# Binding a GRAM domain protein with a nanobody

An exposed isoleucine, set among acidic side chains, marked this site on the GRAM domain-containing protein from Candidatus Lokiarchaeota archaeon. The binder was a nanobody (VHH). All structures and binding effects here were computed, not measured.

Target sequence: MVKLFGKKIRRILEKFNEGDIILVSKWANFFGQKSKGSKQVRGNGVLVLTKEELFFQMFLPKRILKVSINDIIDVKKESHHLRKTKYIDLLKVEFIIENGEEDSVAWWVKKLEDWITKIDVLIK

Starting nanobody: EVQLVESGGGLVQAGGSLRLFCAASGFISSNSIMAWLRQAPGKRREWVALITAYGRTHYADSVKDRFTISRDNAKNTVSLQMNSLKPEDTAIYFCARRLESNVYLWGQGTQVTVSS

Here is the predicted structure of the unmutated complex.
């Protein structure tokens, strides 16, 4: 998985100074953004946390999502039903968009509790 | 049951200032996200300002740099300082507590009238 996109992952991470990166998931599964509705493209990509933003870039197609840390109002674990009795836990980030409405995004990531803890510290 | 009570509204001349207060009848958790909304006659309710549990603030563009939301967890209150008031700010102002994603509890409101 990570080996399949090694060059692309390196190019994505080159957008950041190494010292500014707090967390990286080189293979995050994007589960959608609430405001984009049910027909949005979902897929895997790189998720990066810095003091300034939460950055996601999808591998295919190339799509970039950025959420400023200053706009994040909450972070939590969300249980998601896959099929039958199978559930997975997602990283859910809730934030304010222009006009004052709430939006949210969700990913599956390894070390989910690390992501929640680190983001929670930043939005304190 | 928790209730939110707004106060501090009134009549003020354009260019003036008012400070609104919001108190809970019960204890506002330090983890609560609080907001102010407003509704002018004949218009939809619009979001004005939000403050997170840790004091980060967000404002509608129409009030940015004129209004300041703050909270005092020791006094269990949220306030809205409104400066450089315009006739367009005339509305009923509602305090709101965020219970969950897109689910808010709000009070009965306090009237602000800005005369030209």
């Amino acid at each position: 998985m990570v080996k399949l996109f090694g060059k692309k992952i390196r190019r994505i991470l080159e957008k950041f100074n190494e010292g500014d990166i707090i967390l990286v998931s080189k293979w995050a599964n994007f589960f959608g953004q609430k405001s984009k509705g049910s027909k949005q493209v979902r897929g895997n990509g790189v998720l990066v946390l810095t003091k300034e933003e939460l950055f996601f870039q999808m591998f295919l197609p190339k799509r970039i999502l950025k959420v400023s840390i200053n706009d994040i109002i909450d972070v939590k674990k969300e249980s998601h039903h896959l099929r039958k009795t199978k559930y997975i836990d997602l990283l859910k980030v809730e934030f304010i968009i222009e006009n004052g409405e709430e939006d949210s995004v969700a990913w599956w990531v390894k070390k989910l509790e690390d992501w929640i803890t680190k983001i929670d510290v930043l939005i304190k | 049951e928790v209730q939110l009570v707004e106060s501090g509204g009134g009549l003020v001349q354009a260019g003036g200032s008012l400070r609104l207060f919001c108190a809970a009848s019960g204890f506002i958790s330090s983890n609560s996200i609080m907001a102010w909304l407003r509704q002018a006659p004949g218009k939809r309710r619009e979001w004005v300002a939000l403050i997170t549990a840790y004091g980060r603030t967000h404002y509608a563009d129409s009030v940015k740099d004129r209004f300041t939301i703050s909270r005092d967890n020791a006094k269990n209150t949220v306030s809205l300082q409104m400066n450089s008031l315009k006739p367009e700010d005339t509305a009923i102002y509602f305090c709101a507590r965020r219970l969950e994603s897109n689910v808010y509890l709000w009070g009965q409101g306090t009237q602000v009238t800005v005369s030209s």

Numbering runs sequentially along each chain rather than by an antibody scheme. Each design was built on the current lead, initially the starting nanobody, and compared with it.

## The acidic strands and the edge of Ile73

The first design changed Tyr104 to Glu in the binder's CDR3, and predicted affinity fell. The tyrosine had rested against target Glu102 and hydrogen-bonded to it, whereas the variant could not be placed reliably. Exchanging a hydrogen-bond donor for a negative charge beside a carboxylate probably caused repulsion.

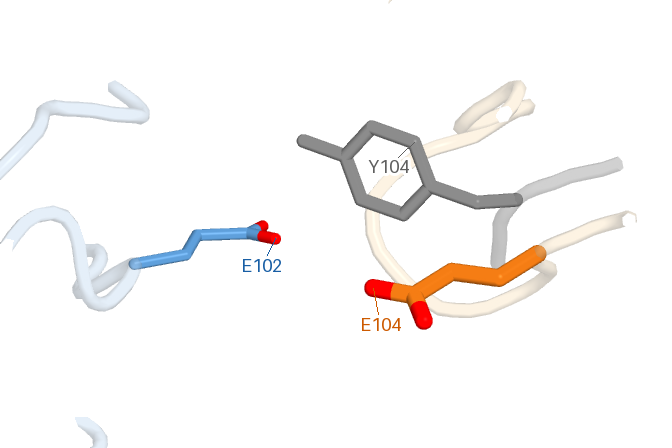
Tyr104 to Glu beside target Glu102, with the old side chain in gray, the new one in orange and the target in blue. Here and below, any dashes link polar atoms that lie close in one sampled model; the discussion ignores those that don't recur across predictions.

Changing Thr52 to Leu in CDR2 left predicted affinity about the same. Threonine had only grazed target Ile73. Leucine also reached target Ile72 and Ile123, but just as lightly, so its extra hydrophobic surface apparently went unused. It was not kept.

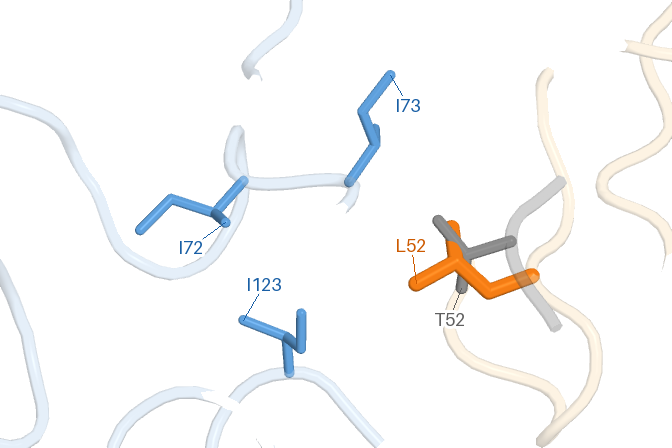
Thr52 to Leu with target Ile72, Ile73 and Ile123.

A CDR3 pair, Arg98 to His and Ser101 to Glu, was predicted to destabilize the complex. Arg98 had lain against target Ile73 and formed salt bridges with Asp74, Glu94 and Glu102, while Ser101 hardly engaged the target. No dependable binding geometry emerged. A shorter, mostly neutral histidine would struggle to replace those bridges, though the pair left the blame unresolved.

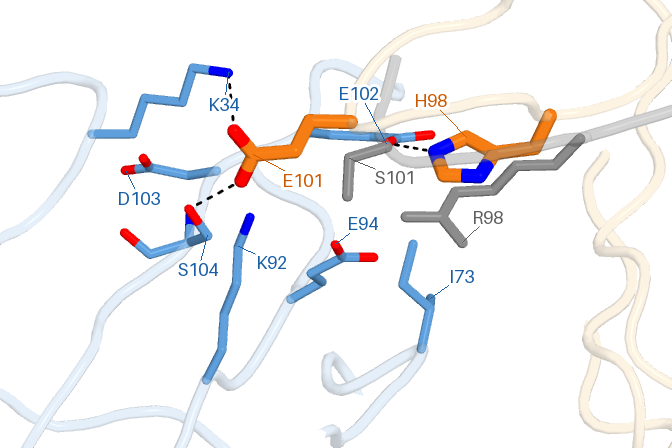
Arg98 to His and Ser101 to Glu near target Lys34, Ile73, Glu94 and Glu102.

Ser101 to Arg, on its own, was predicted to be harmless but brought no gain. Serine had brushed target Lys76, Lys92, Glu94 and Glu102; arginine packed against target Lys34, Glu102 and Asp103. That closer fit may have been offset by the positive charge of Lys34 and by binder Tyr104 losing its packing. The starting nanobody remained the current lead.

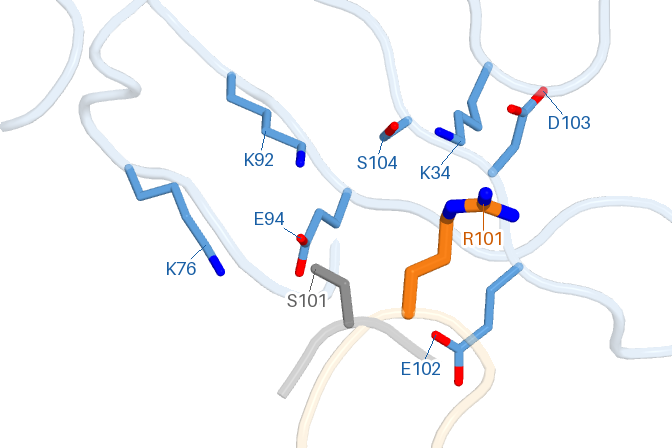
Ser101 to Arg among target Lys34, Lys92, Glu94, Glu102 and Asp103.

With Arg98 to Ser, the design was expected to be a weaker binder. Its placement was uncertain, but serine has neither the charge to pair with the target's acids nor the length to cover Ile73. This single replacement suggested that the arginine mattered in its own right.

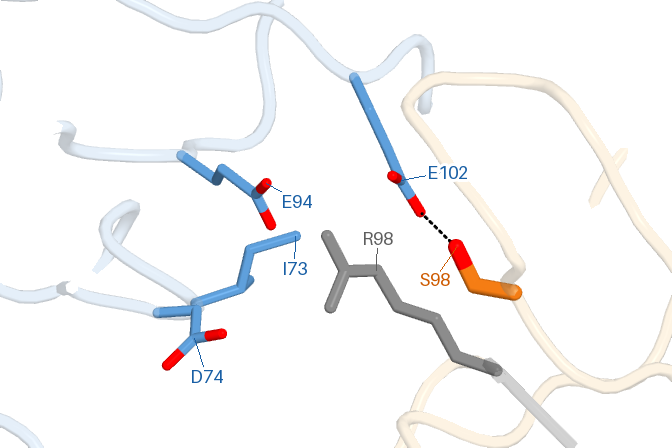
Arg98 to Ser with target Ile73, Asp74, Glu94 and Glu102.

Combining Ser101 to Glu with Tyr104 to Arg made little difference to predicted affinity. The new glutamate formed salt bridges with target Lys34 and Lys92 but sat near target Glu78 and Glu94. The arginine paired with target Glu102, while binder Asn102 lost its hold on that residue. Gains and losses seemed to cancel, and neither replacement was retained.

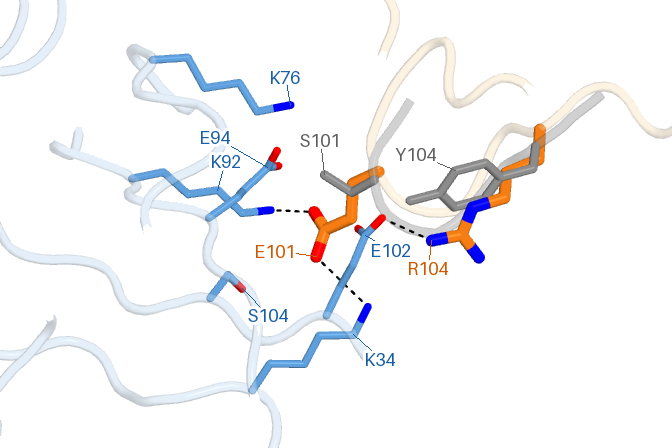
Ser101 to Glu and Tyr104 to Arg with target Lys34, Lys92, Glu94 and Glu102.

Ser101 to Val came next, and predicted affinity rose. Where serine had made only glancing contact, valine packed against target Lys34, Glu94, Glu102 and Asp103. Binder Ile33 also gained contact with target Asp74, and binder Asn102 a hydrogen bond to the backbone of target Glu102. Charged side chains have nonpolar stems, and valine plausibly nestled among them without the repulsion that either charge had met. This design became the current lead.

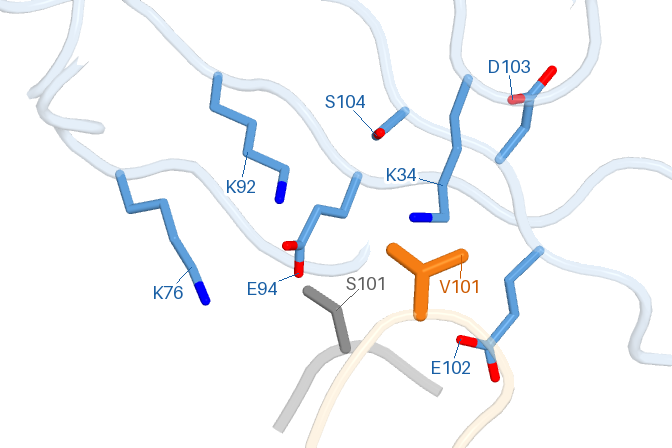
Ser101 to Val among target Lys34, Glu94, Glu102 and Asp103.

## The terminal helix and the central strands

Tyr54 to Glu in CDR2, together with Val101 to Asn, was expected to reduce affinity sharply. Tyr54 had leaned on target Lys124, at the end of the terminal helix, and Val101 had supplied the packing just gained. The variant had no trustworthy pose. Making both positions more polar may have cost those contacts, but their shares could not be separated.

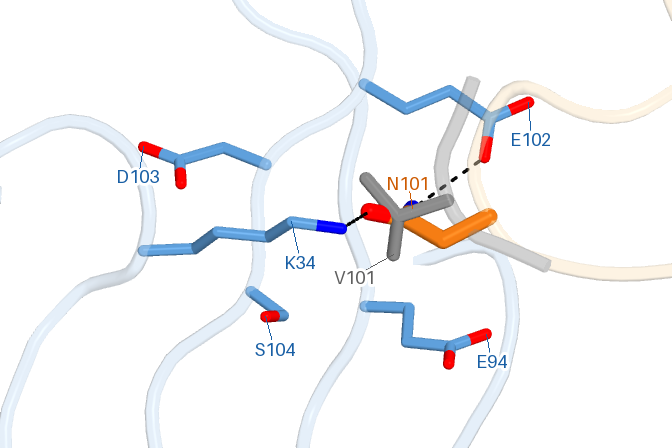
Val101 to Asn with target Lys34, Glu94, Glu102, Asp103 and Ser104.

The CDR2 replacements Leu50 to Phe and Arg56 to Thr were predicted to be very harmful. Leu50 had contacted target Ile73, while Arg56 had hydrogen-bonded to target Asn70 and the backbone of Ile123, which it also lay against. Without a reliable new pose, crowding by phenylalanine and the short reach of threonine both remained possible causes.

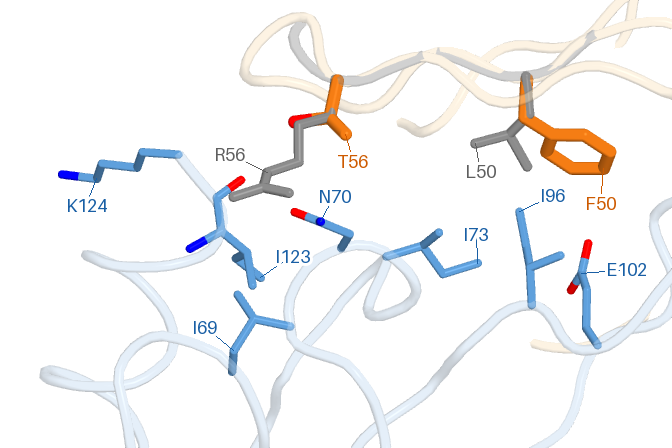
Leu50 to Phe and Arg56 to Thr, laid onto the earlier pose, with target Asn70, Ile73, Ile96 and Ile123.

When Arg98 to Tyr was paired with Val101 to His, predicted affinity fell steeply. Arg98 had bridged target Glu94 and Glu102, and Val101 had packed against the same residues. The new rings could not be positioned with confidence; lost charge, added bulk or both may have been responsible.

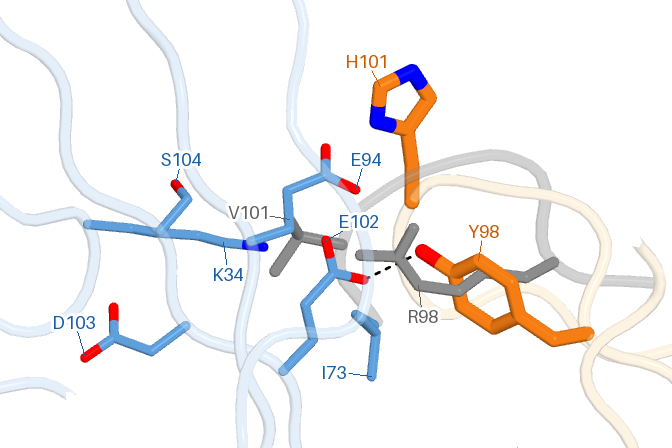
Arg98 to Tyr and Val101 to His near target Lys34, Ile73, Glu94 and Glu102.

Arg98 to Phe alone was predicted to destabilize the complex greatly. The ring packed against target Ile73 and Glu94, but the salt bridges vanished, and binder Asn102 lost packing and a hydrogen bond with target Glu102. Hydrophobic contact apparently could not substitute for a positive charge here.

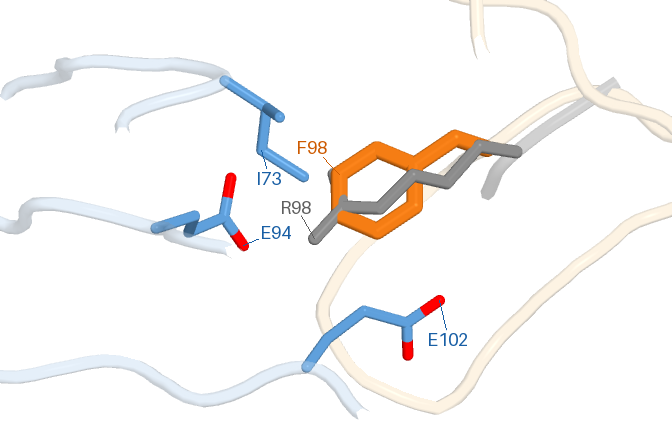
Arg98 to Phe with target Ile73, Glu94 and Glu102.

## The surface from Asp71 to Asp74

Ala53 to Arg in CDR2 was expected to enhance affinity. Alanine had made no lasting contact, whereas arginine reached target Asp74 and formed a salt bridge. Nearby, binder Arg56 traded its hydrogen bond to target Asn70 for one to the backbone of Lys124. The benefit probably came from pairing an acid that Arg98 no longer bridged in the current lead. Arg53 was carried forward.

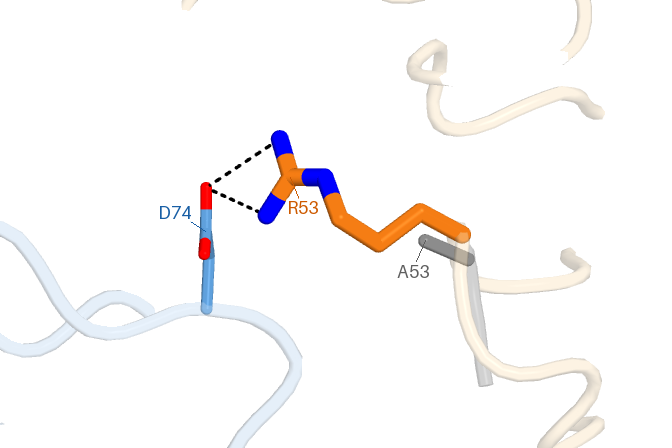
Ala53 to Arg beside target Asp74.

The following design combined Ser29 to Phe in CDR1 with His58 to Phe in CDR2 and was predicted to stabilize the complex. Position 29 had no steady contact before or after. At position 58, phenylalanine kept histidine's packing on target Ile73 and Ile96 and added Asp71, while binder Arg56 rearranged its hydrogen bonds to the target backbone. A less polar ring plausibly suited the isoleucines, although neither replacement was tested alone. Both entered the current lead.

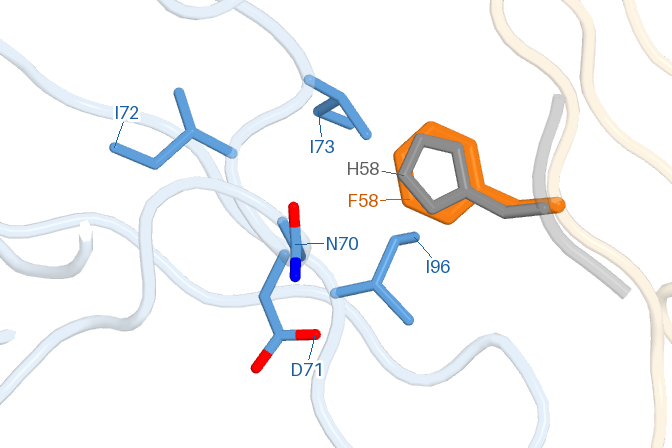
His58 to Phe with target Asp71, Ile73 and Ile96.

## The Ile73 patch and its charged rim

Leu50 to Ile in CDR2 and Glu100 to Asp in CDR3 were together predicted to be helpful. Position 50 stayed against target Ile73. The old glutamate had only skimmed target Glu102, but aspartate formed a salt bridge with target Lys92, despite lying near Glu78 and Glu94.

Binder Ile33 also reached target Ile73, Trp47 exchanged packing for a hydrogen bond to the backbone of target Gly100, and the backbone of binder Leu99 bonded to target Lys76. Binder Tyr54 and Phe58 each lost some packing. The interface seemed to have resettled as a whole, so neither replacement could take sole credit. Both were kept.

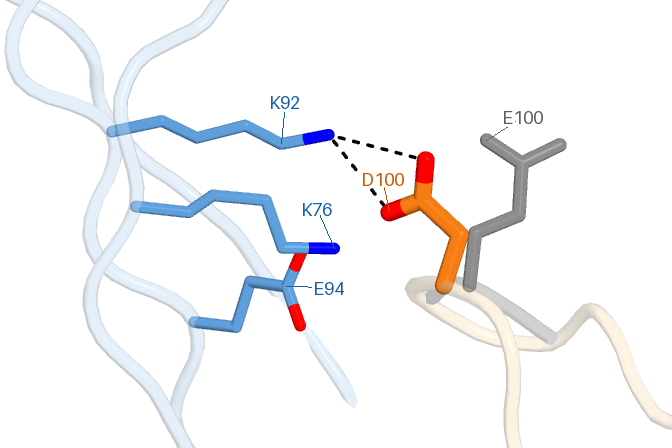
Glu100 to Asp with target Lys76, Lys92 and Glu94.

Reverting Ile50 to Leu while changing Arg98 to Ser gave a design expected to be a weaker binder. Leucine still met target Ile73, but serine made no steady contact, giving up Ile73 and the bridges to target Glu94 and Glu102. The contacts recently gained by binder Ile33, Trp47 and Leu99 also disappeared. The result agreed with the earlier Arg98 to Ser design, though the reversion may have contributed.

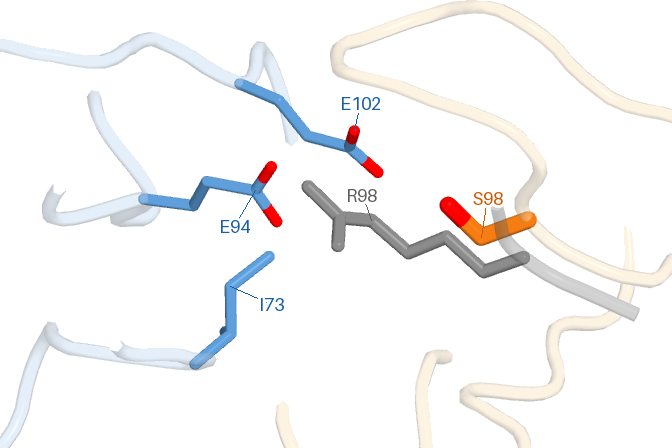
Arg98 to Ser with target Ile73, Glu94 and Glu102.

With Tyr54 to Arg and Phe58 to Tyr in CDR2, predicted affinity fell a long way. Tyr54 had hydrogen-bonded to target Asp120 and packed against both it and Lys124; arginine made a salt bridge to Asp120 and still touched Lys124. Tyr58 retained target Asp71 and Ile73, reached Ile96 and bonded to the backbone of Ile72. Binder Leu99 lost its bond to target Lys76, but the contacts did not explain so large a drop.

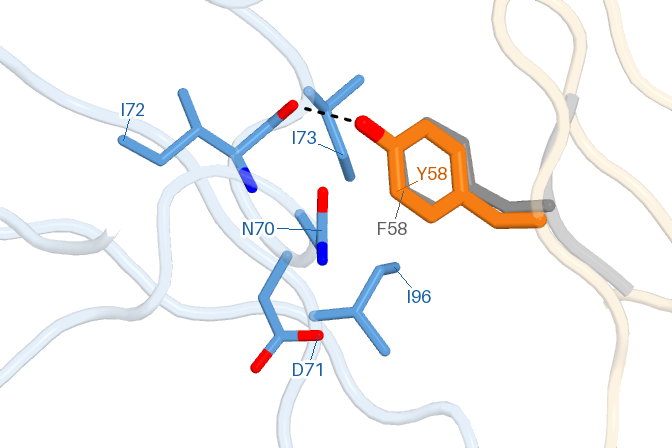
Phe58 to Tyr with target Asp71, Ile72, Ile73 and Ile96.

Tyr104 to Trp in CDR3 was expected to reduce affinity. Like tyrosine, tryptophan packed against target Glu102 and hydrogen-bonded to it. Elsewhere, however, binder Ile33 and Ile50 both lost their packing on target Ile73, and Trp47 traded its hydrogen bond for packing. The larger ring may have shifted the nanobody on the hydrophobic patch, and it was not adopted.

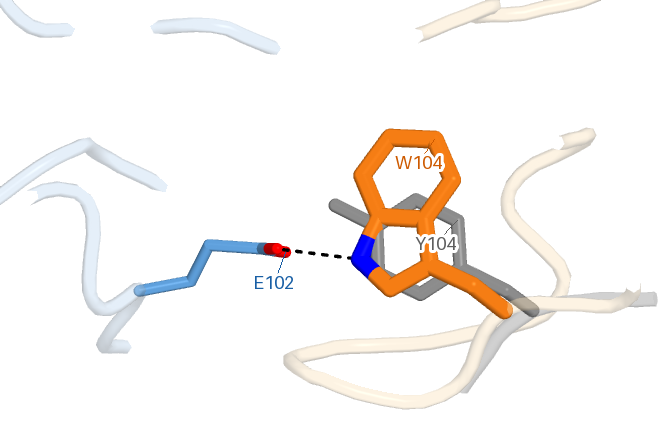
Tyr104 to Trp beside target Glu102.

## The whole interface

The best design carried Ser29 to Phe, Leu50 to Ile, Ala53 to Arg, His58 to Phe, Glu100 to Asp and Ser101 to Val. It was expected to be a much stronger binder than the starting nanobody, and its interface was modelled with confidence.

Final nanobody: EVQLVESGGGLVQAGGSLRLFCAASGFIFSNSIMAWLRQAPGKRREWVAIITRYGRTFYADSVKDRFTISRDNAKNTVSLQMNSLKPEDTAIYFCARRLDVNVYLWGQGTQVTVSS

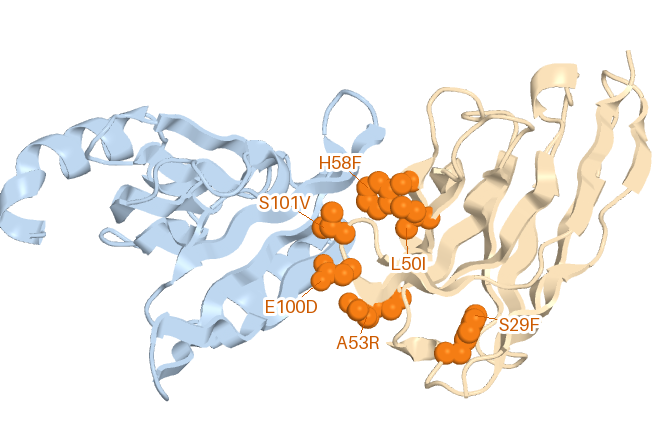
The final complex, with the target in pale blue, the binder in pale orange and side chains that differ from the start as orange spheres.

The predictions favored hydrophobic cover over target Ile73, supplied by binder Ile33, Ile50 and Phe58, with long, positive side chains reaching the surrounding acids. Binder Arg98 was the clearest case: it lay on Ile73 while bridging target Glu94 and Glu102, and every design lacking it had lower predicted affinity. Arg53 added a partner for target Asp74. At binder position 101, where the target presented both charges, small, nonpolar valine was preferred.

Around that core, the favored design kept Tyr104 on target Glu102, and Tyr54 and Arg56 against the terminal helix, although those CDR2 residues were only ever replaced alongside others. The predictions argued against removing the charge at position 98 and against glutamate or tryptophan at 104. They also cautioned against trusting a new salt bridge by itself, since designs that gained one rose, held level or fell in predicted affinity.